# Side-chain requirements for a minibinder at the edge of a methyltransferase sheet

The edge of a β-sheet poses a twofold chemical problem. Its backbone offers hydrogen bonds that demand a closely aligned partner, while the surrounding side chains mix nonpolar surface, which is favorable to bury, with charged groups, which are costly to remove from water. Here a 63-residue minibinder meets such a site on a class I SAM-dependent methyltransferase from Mycobacteriales. All complexes are modeled, and all binding outcomes are predicted from them rather than measured.

Target sequence: PVDRIVSIGAFEPFRRHSYQAFFDRCRDLLPADGRMLLHSIIAYQRGTLEKMGIPFTEAYVRFAVFIVREIFRGGQLPEPDWVTAPAERAGFGVDQIQPLQSHYARTLDRWSGALAARHDDAVKFASEEVYQRYMKYLTGCADQFRSGRVDVMQFTLVKQG

Starting binder sequence: GVELAEFVTEDGNPHYFFAVRDKEATWKEILEEIEEETEEFDFEFEFDEDGNLTRVLLATKKN

Co-folded model of the target and the binder:
């Protein structure tokens, strides 16, 4: 029997229309006191960014497309309510949402620093072009996390009976 | 224990999640077990002094 569910690193390949069926399945698998933990990359849509006072830019669109194309092929990066609404419809309550945004920016900065420190090795292994592509990816993603356009959130969901 | 489970949408797209058979484990204990047990993904988790998750280092498969 399943007592708890953890979804981590695997929600982002779903298209939004599949979210409800996923949460319905999770609810069916869990006992009355079941809980699940869901960790997802968040990308705010234009309307939400405008309400937050954050400019919606072409640079952001290009990075969002790159992430979906290169990391989560065929999927979507949700806003928080894209996650919580179908979860609540499936019978979960949202116990906690924990944003991890500042931690991920520091992580990406550390990774880009480590790669830069190993520039000659990286070029020998691959090429200057590949090195520059990864550096752009890492620093650009860190910028989007810092600007508030992209986040990583952990959702704690509690079965409501 | 922790097992990797699969849910497949009507579109045929798989979703993988961890099914946990332990009512008493904390989230920290569960995540630590996931980090140790899975060979398909390379997760590293960091926790603060209160046991709250503060960082996930993802080495998931690339597309």
């Amino acid at each position: 029997p399943v007592d708890r569910i953890v979804s981590i690193g695997a929600f982002e390949p779903f298209r939004r229309h599949s979210y409800q069926a996923f949460f319905d399945r999770c609810r069916d698998l869990l006992p009355a006191d079941g809980r699940m933990l869901l960790h997802s990359i968040i990308a705010y849509q234009r309307g939400t960014l405008e309400k937050m006072g954050i400019p919606f830019t072409e640079a952001y669109v290009r990075f969002a497309v790159f992430i979906v194309r290169e990391i989560f092929r065929g999927g979507q990066l949700p806003e928080p309510d894209w996650v919580t609404a179908p979860a609540e419809r499936a019978g979960f309550g949202v116990d906690q949402i924990q944003p991890l945004q500042s931690h991920y920016a520091r992580t990406l900065d550390r990774w880009s620093g480590a790669l830069a420190a190993r520039h000659d090795d990286a070029v020998k292994f691959a090429s200057e072009e590949v090195y520059q592509r990864y550096m752009k990816y890492l620093t650009g993603c860190a910028d989007q996390f810092r600007s508030g356009r992209v986040d990583v959130m952990q959702f704690t969901l509690v079965k409501q009976g | 224990g922790v097992e990797l489970a699969e849910f497949v949408t009507e579109d045929g797209n798989p979703h993988y999640f961890f099914a946990v058979r332990d009512k008493e484990a904390t989230w920290k204990e569960i995540l630590e077990e996931i980090e140790e047990e899975t060979e398909e993904f390379d997760f590293e988790f960091e926790f603060d002094e209160d046991g709250n998750l503060t960082r996930v280092l993802l080495a998931t498969k690339k597309n």

Initially, the binder's second strand pairs with the target backbone at Asp3, Arg4 and Val6. Its first strand faces target Phe14 and Phe22, its helix covers target Arg4 and Val6, and its fourth strand reaches the target helix bearing Tyr104. Each mutant derives from the working design, the best sequence so far, and is compared with it.

## 1. H15P and F43L

Binder His15, in the second strand, lies against target Phe11, Phe14 and Phe22, while binder Phe43, in the third, touches target Ile8. With H15P and F43L, binding is expected to decrease relative to the working design.

The mutant cannot be placed reliably and is set aside. Proline lacks an amide hydrogen and may distort the pairing strand, although the smaller side chain at position 43 could also contribute.

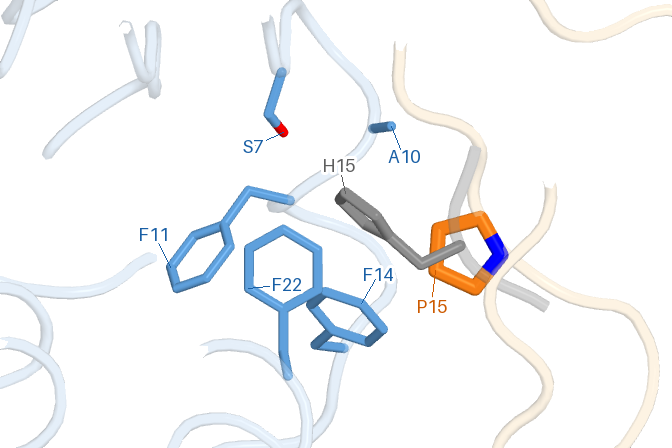
H15P with target Ser7, Ala10, Phe11, Phe14 and Phe22, showing the old side chain in gray, the new in orange and target residues in blue. In every panel, a dashed line is a polar contact in that particular model; only those that persist from model to model count as bonds in the text.

## 2. I30M and I34T

Ile30 and Ile34, on successive turns of the binder helix, rest on target Arg4 and Val6, respectively. Per the model, I30M with I34T probably lowers affinity sharply.

No dependable complex emerges, and both isoleucines stay. Methionine is more flexible and threonine smaller and more polar, so either could loosen the helix's nonpolar face.

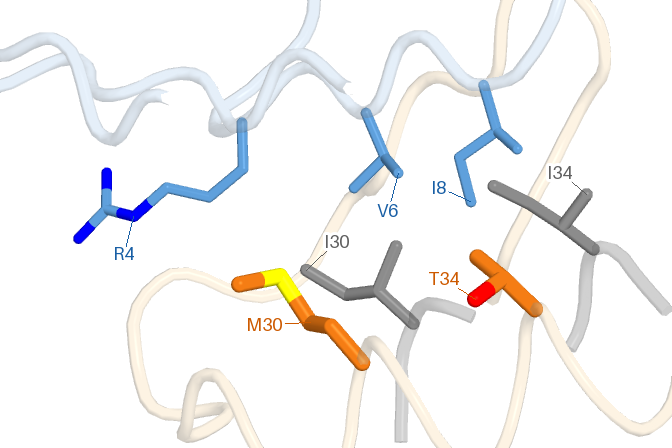
I30M and I34T beside target Arg4, Val6 and Ile8.

## 3. F7N, F17M, A19K and N63I

Binder Phe7 touches target Phe14, Ala21, Phe22 and Arg25, and binder Phe17 sits among target Ile5, Ser7, Phe22 and Leu29. Binder Ala19 meets target Val2, whereas the binder's terminal Asn63 has no stable partner. The sequence containing F7N, F17M, A19K and N63I is predicted to bind about as tightly as the working design, which stands.

In the binder, Asn7 disengages, Met17 keeps only target Ile5, and Lys19 retains target Val2 but approaches the like-charged Arg25. Binder Ile30 also leaves target Arg4. New contacts, from binder Ile63 to target Phe125 and binder Thr9 to target Pro13, may offset these losses.

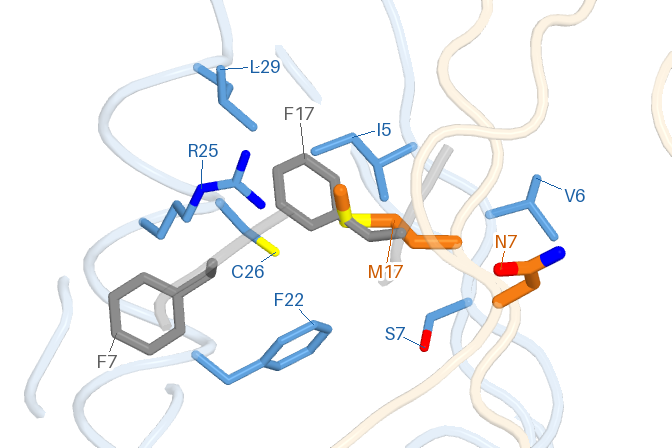
F17M and F7N with target Ile5, Ser7, Phe22, Arg25 and Leu29.

## 4. I30Q

This substitution alters only binder Ile30, the helix residue lying on target Arg4. Once I30Q is introduced, binding is expected to decrease greatly.

The model finds no trustworthy arrangement, and isoleucine is retained. Arginine has a hydrocarbon stem beneath its charged tip, which a nonpolar neighbor plausibly covers better than an amide does. Glutamine might also disturb the binder's own core.

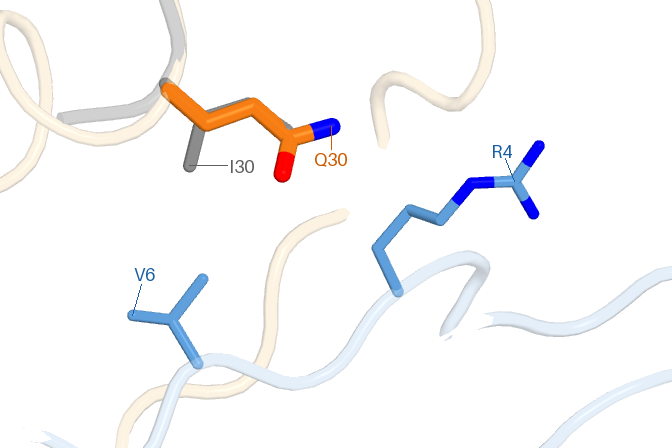
I30Q next to target Arg4 and Val6.

## 5. F17Y and R55P

Binder Phe17 occupies the patch formed by target Ile5, Ser7, Phe22 and Leu29. Binder Arg55, in the fourth strand, touches and hydrogen-bonds to target Thr107, near the similarly charged Arg110. According to the model, F17Y with R55P probably leaves affinity much the same, and neither is adopted.

The binder shifts, its Tyr17 keeping target Ile5 and Leu29 while its Pro55 grazes target Tyr137. Binder Val56 loses both target His39 and its backbone hydrogen bond to target Tyr104. Relief of charge repulsion may compensate.

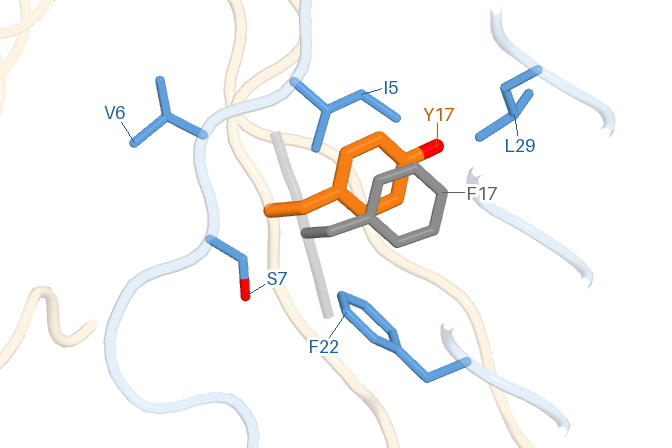
F17Y among target Ile5, Val6, Ser7, Phe22 and Leu29.

## 6. F17L and L53P

Binder Phe17 spans the target's edge strand and the helix bearing Phe22. Binder Leu53, in a loop, touches target Gln154 and makes a backbone hydrogen bond to target Gln98. The sequence containing F17L and L53P is predicted to bind far more loosely.

Its placement is uncertain, and it is dropped. Since position 17 accepts methionine in mutant 3, suspicion falls partly on proline constraining the loop, but neither substitution is isolated.

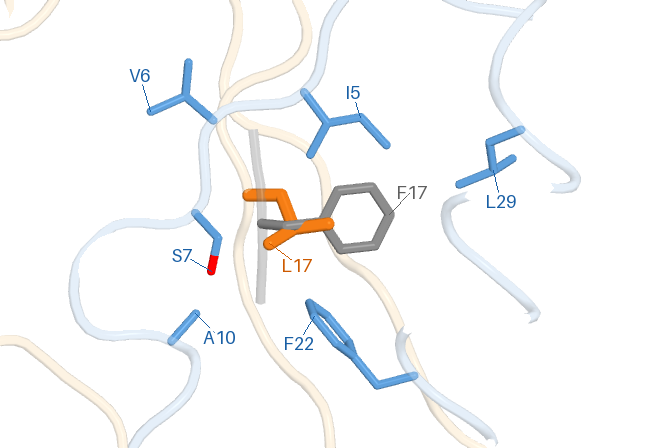
F17L with target Ile5, Ser7, Ala10, Phe22 and Leu29.

## 7. Y16M and A19W

In the binder's second strand, Tyr16 brushes target Ala10 and Ala19 touches target Val2. With Y16M and A19W in place, binding is expected to decrease, so the working design is unchanged.

No reliable contacts are available to explain this. A rigid indole may crowd a position where flexible lysine can be accommodated, or losing the tyrosine may weaken the binder's fold.

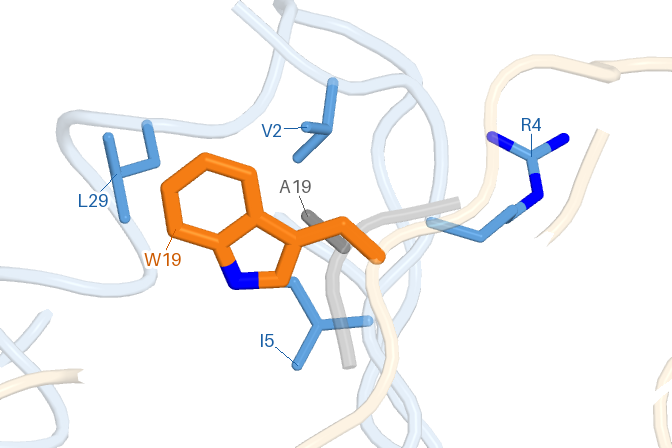
A19W near target Val2, Arg4, Ile5 and Leu29.

## 8. T9A and H15Q

Binder Thr9 and His15 both touch target Phe14, and the histidine also reaches target Phe11 and Phe22. Per the model, T9A with H15Q probably does not alter affinity, and the pair is not kept.

Binder Ala9 skims target Ser18, while binder Gln15 lies against target Pro13 and Phe14. Binder Phe18 gains target Ile8 as binder Phe17 loses target Ser7, suggesting a roughly even exchange of packing.

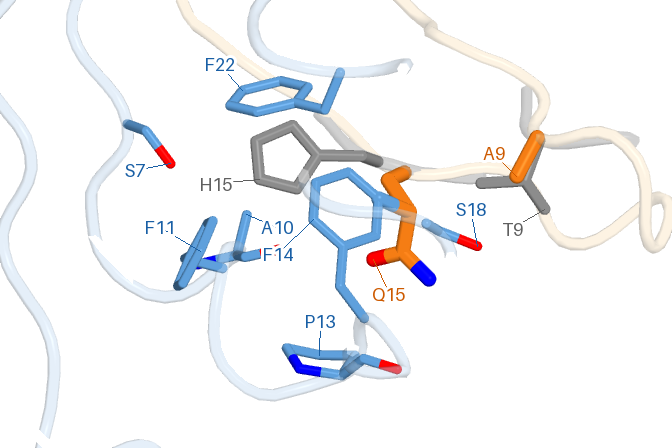
H15Q and T9A with target Phe11, Pro13, Phe14, Ser18 and Phe22.

## 9. H15Q

Here binder His15, with its contacts to target Phe11, Phe14 and Phe22, is replaced alone. The sequence containing H15Q is predicted to bind with essentially unchanged tightness, leaving the working design in place.

Binder Gln15 touches only target Phe14. The imidazole ring therefore appears dispensable, despite its aromatic surroundings.

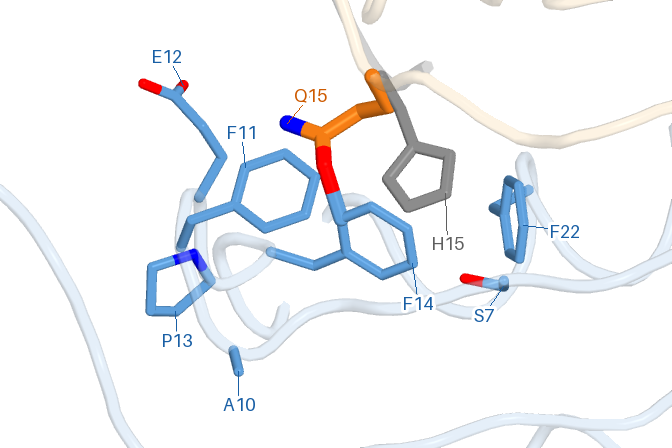
H15Q beside target Phe11, Glu12, Pro13, Phe14 and Phe22.

## 10. E10D and D22N

Both positions lie in binder loops: Glu10 has no persistent partner, and Asp22 makes a backbone hydrogen bond to target Asp3. Once E10D and D22N are introduced, binding is expected to increase, and this mutant becomes the working design.

Binder Asp10 hydrogen-bonds to target His17, and binder Asn22 preserves the backbone bond. The shorter acid may position its carboxylate better, while the amide removes a negative charge near target Asp3. Either could account for the gain.

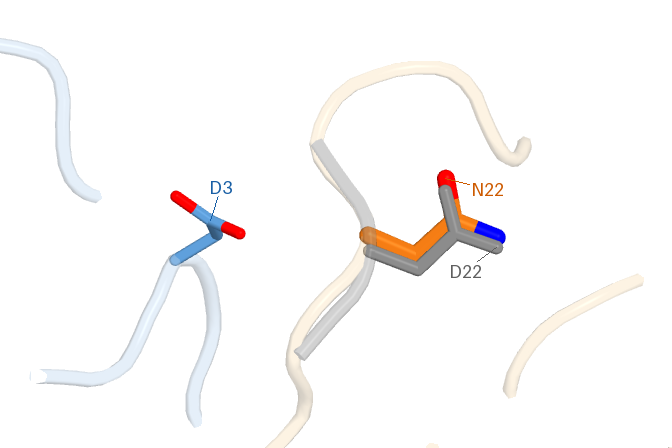
D22N next to target Asp3.

## 11. F7Y, A19Q, W27Y and I34M

Trp27, in the binder helix, spreads across target Arg4, Val6, Arg35, Met36, Leu37 and Thr156. Binder Phe7, Ala19 and Ile34 meet the target's Phe22 patch, Val2 and Val6, respectively. The model indicates that F7Y, A19Q, W27Y and I34M together probably lower affinity severely.

No credible binding mode results, and none is carried forward. Tyrosine may be unable to cover the indole's broad footprint, although the accompanying substitutions prevent a firm assignment.

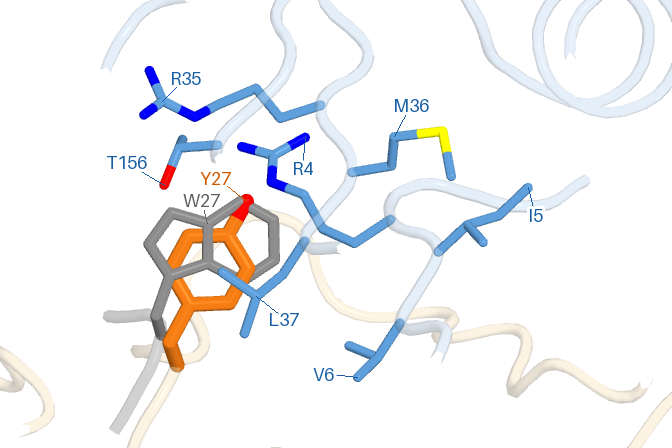
W27Y with target Arg4, Val6, Arg35, Met36, Leu37 and Thr156.

## 12. D10E, F17W, F18M and R55P

Binder Asp10 bonds to target His17, binder Phe17 lies between target Ile5 and Phe22, and binder Arg55 touches target Thr107. Binder Phe18 both contacts target Val6 and pairs with its backbone. The sequence containing D10E, F17W, F18M and R55P is predicted to bind much more loosely and is discarded.

Its geometry is unresolved. Binder Glu10 and Pro55 each occur in earlier complexes that model adequately, which points tentatively to the pairing strand, where tryptophan may be too bulky or methionine less supportive.

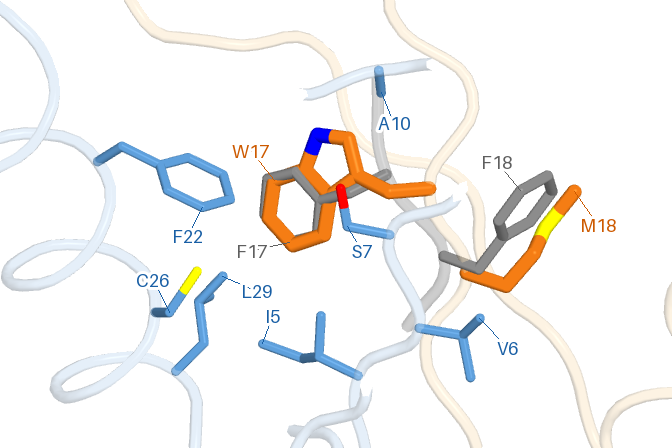
F17W and F18M among target Ile5, Val6, Phe22, Cys26 and Leu29.

## 13. F7M, H15Q, R55Y and L57K

In the working design, binder Phe7 touches target Phe14, Ala21, Phe22 and Arg25, and binder His15 meets target Pro13 and Phe14. Binder Arg55 lies on target Thr107 near Arg110, and binder Leu57 on target Trp111. With F7M, H15Q, R55Y and L57K, binding is expected to increase, and all are carried forward.

Binder Met7 keeps the old partners except target Arg25, binder Gln15 adds target Ala10, and binder Lys57 scarcely reaches the tryptophan. Binder Tyr55 settles against target Tyr104 and Thr107. Among other adjustments, binder Phe17 gains target Cys26 and binder Leu31 loses target Leu37. Exchanging a repulsive charge for aromatic packing at position 55 is a plausible cause, though it is not tested alone.

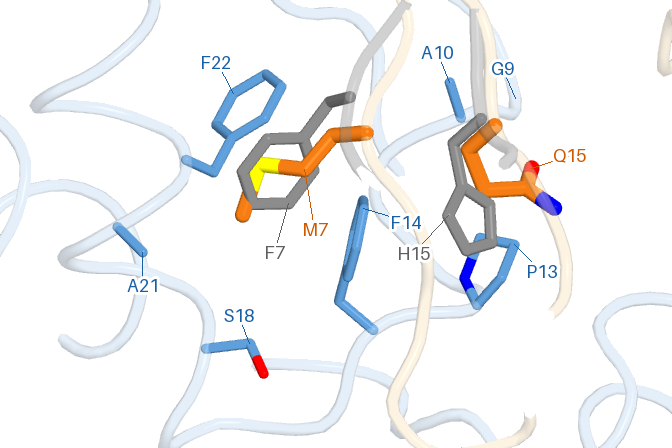
F7M and H15Q with target Ala10, Pro13, Phe14, Ala21 and Phe22.

## 14. A5V and V56G

Binder Ala5, in the first strand, only just reaches target Arg25 and Leu29. Binder Val56 touches target Ile8 and His39 and makes a backbone hydrogen bond to target Tyr104. Per the model, A5V with V56G probably boosts affinity, and both enter the working design.

Binder Val5 now rests on target Leu29, while binder Gly56 keeps the backbone bond. Target Ile8 gains binder Leu58 and loses binder Phe43, and binder Met7 trades target Ala21 for Arg25. Valine may fill a gap while glycine lets the fourth strand resettle, but their contributions cannot be separated.

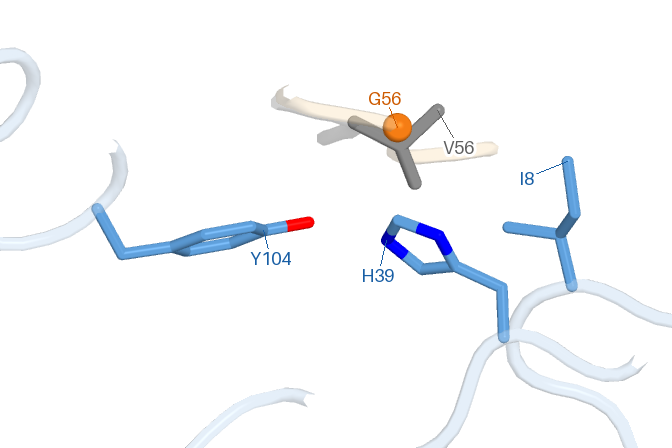
V56G beside target Ile8, His39 and Tyr104.

## 15. L58I

Leu58, in the binder's fourth strand, lies against target Ile8. The sequence containing L58I is predicted to bind more tightly and becomes the working design.

Binder Ile58 keeps the same partner, while target Val6 exchanges packing with binder Phe18 for binder Leu31. These contacts do not clearly explain the gain. Isoleucine's β-branching favors strand conformations and may steady this segment.

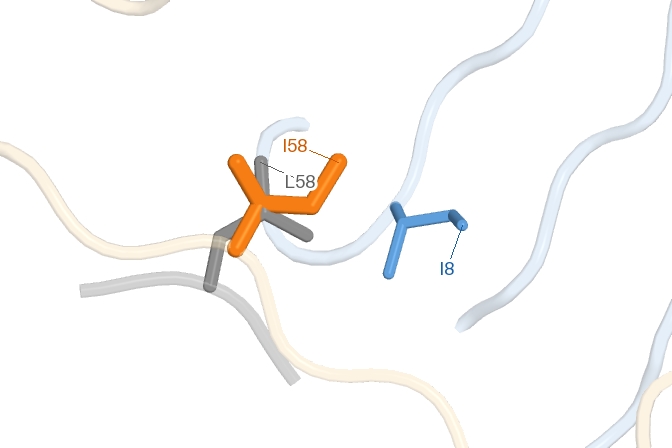
L58I next to target Ile8.

## 16. L4P, F45L, Y55H and T60K

Binder Leu4 and Thr60 are strand residues without lasting target contacts. Binder Phe45 touches target Ile8, and binder Tyr55 now meets target Tyr104, Thr107 and Trp111. Once L4P, F45L, Y55H and T60K are introduced, binding is expected to stay level with the working design, which is retained.

Binder Leu45 only grazes target Ile8, binder His55 keeps target Tyr104 and Trp111, and the other new residues remain disengaged. Histidine may preserve enough ring packing to stand in for tyrosine.

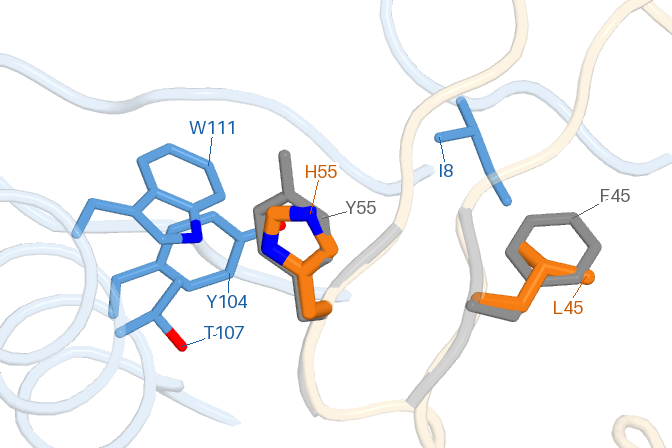
Y55H and F45L with target Ile8, Tyr104, Thr107 and Trp111.

## What the predictions favor

The best design is mutant 15, which carries A5V, F7M, E10D, H15Q, D22N, R55Y, V56G, L57K and L58I. It is predicted to bind far better than the starting sequence, through a confidently modeled interface.

Final binder sequence: GVELVEMVTDDGNPQYFFAVRNKEATWKEILEEIEEETEEFDFEFEFDEDGNLTYGKIATKKN

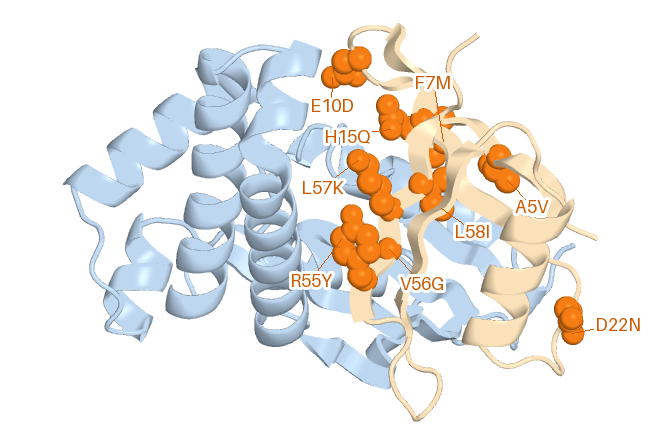
The whole final complex, with the target in pale blue, the binder in pale orange and side chains that differ from the start as orange spheres.

The predictions favor a binder that pairs with the target's edge strand through the backbone of positions 18 and 20, with nonpolar packing on both sides. On one side, binder Trp27, Ile30, Leu31 and Ile34 cover the surface around target Arg4 and Val6, and β-branched binder Ile58 meets target Ile8. On the other, binder Val5, Met7 and Phe17 cover the patch around target Phe22 and Leu29. Among these preferences, only those at positions 30 and 58 rest on single substitutions.

At the periphery, the favored combinations place a short acid at binder position 10 near target His17, a neutral amide at 22 near target Asp3, and an uncharged ring at 55 against target Tyr104 and Trp111. Glycine suffices for the backbone bond at 56, and histidine or glutamine serves at 15.

The clearest change to avoid is polar glutamine at binder position 30. With less certainty, because they occur only in combinations, the predictions also disfavor proline at 15 or 53, tryptophan at 17 or 19, and replacement of the binder's Trp27 or Ile34.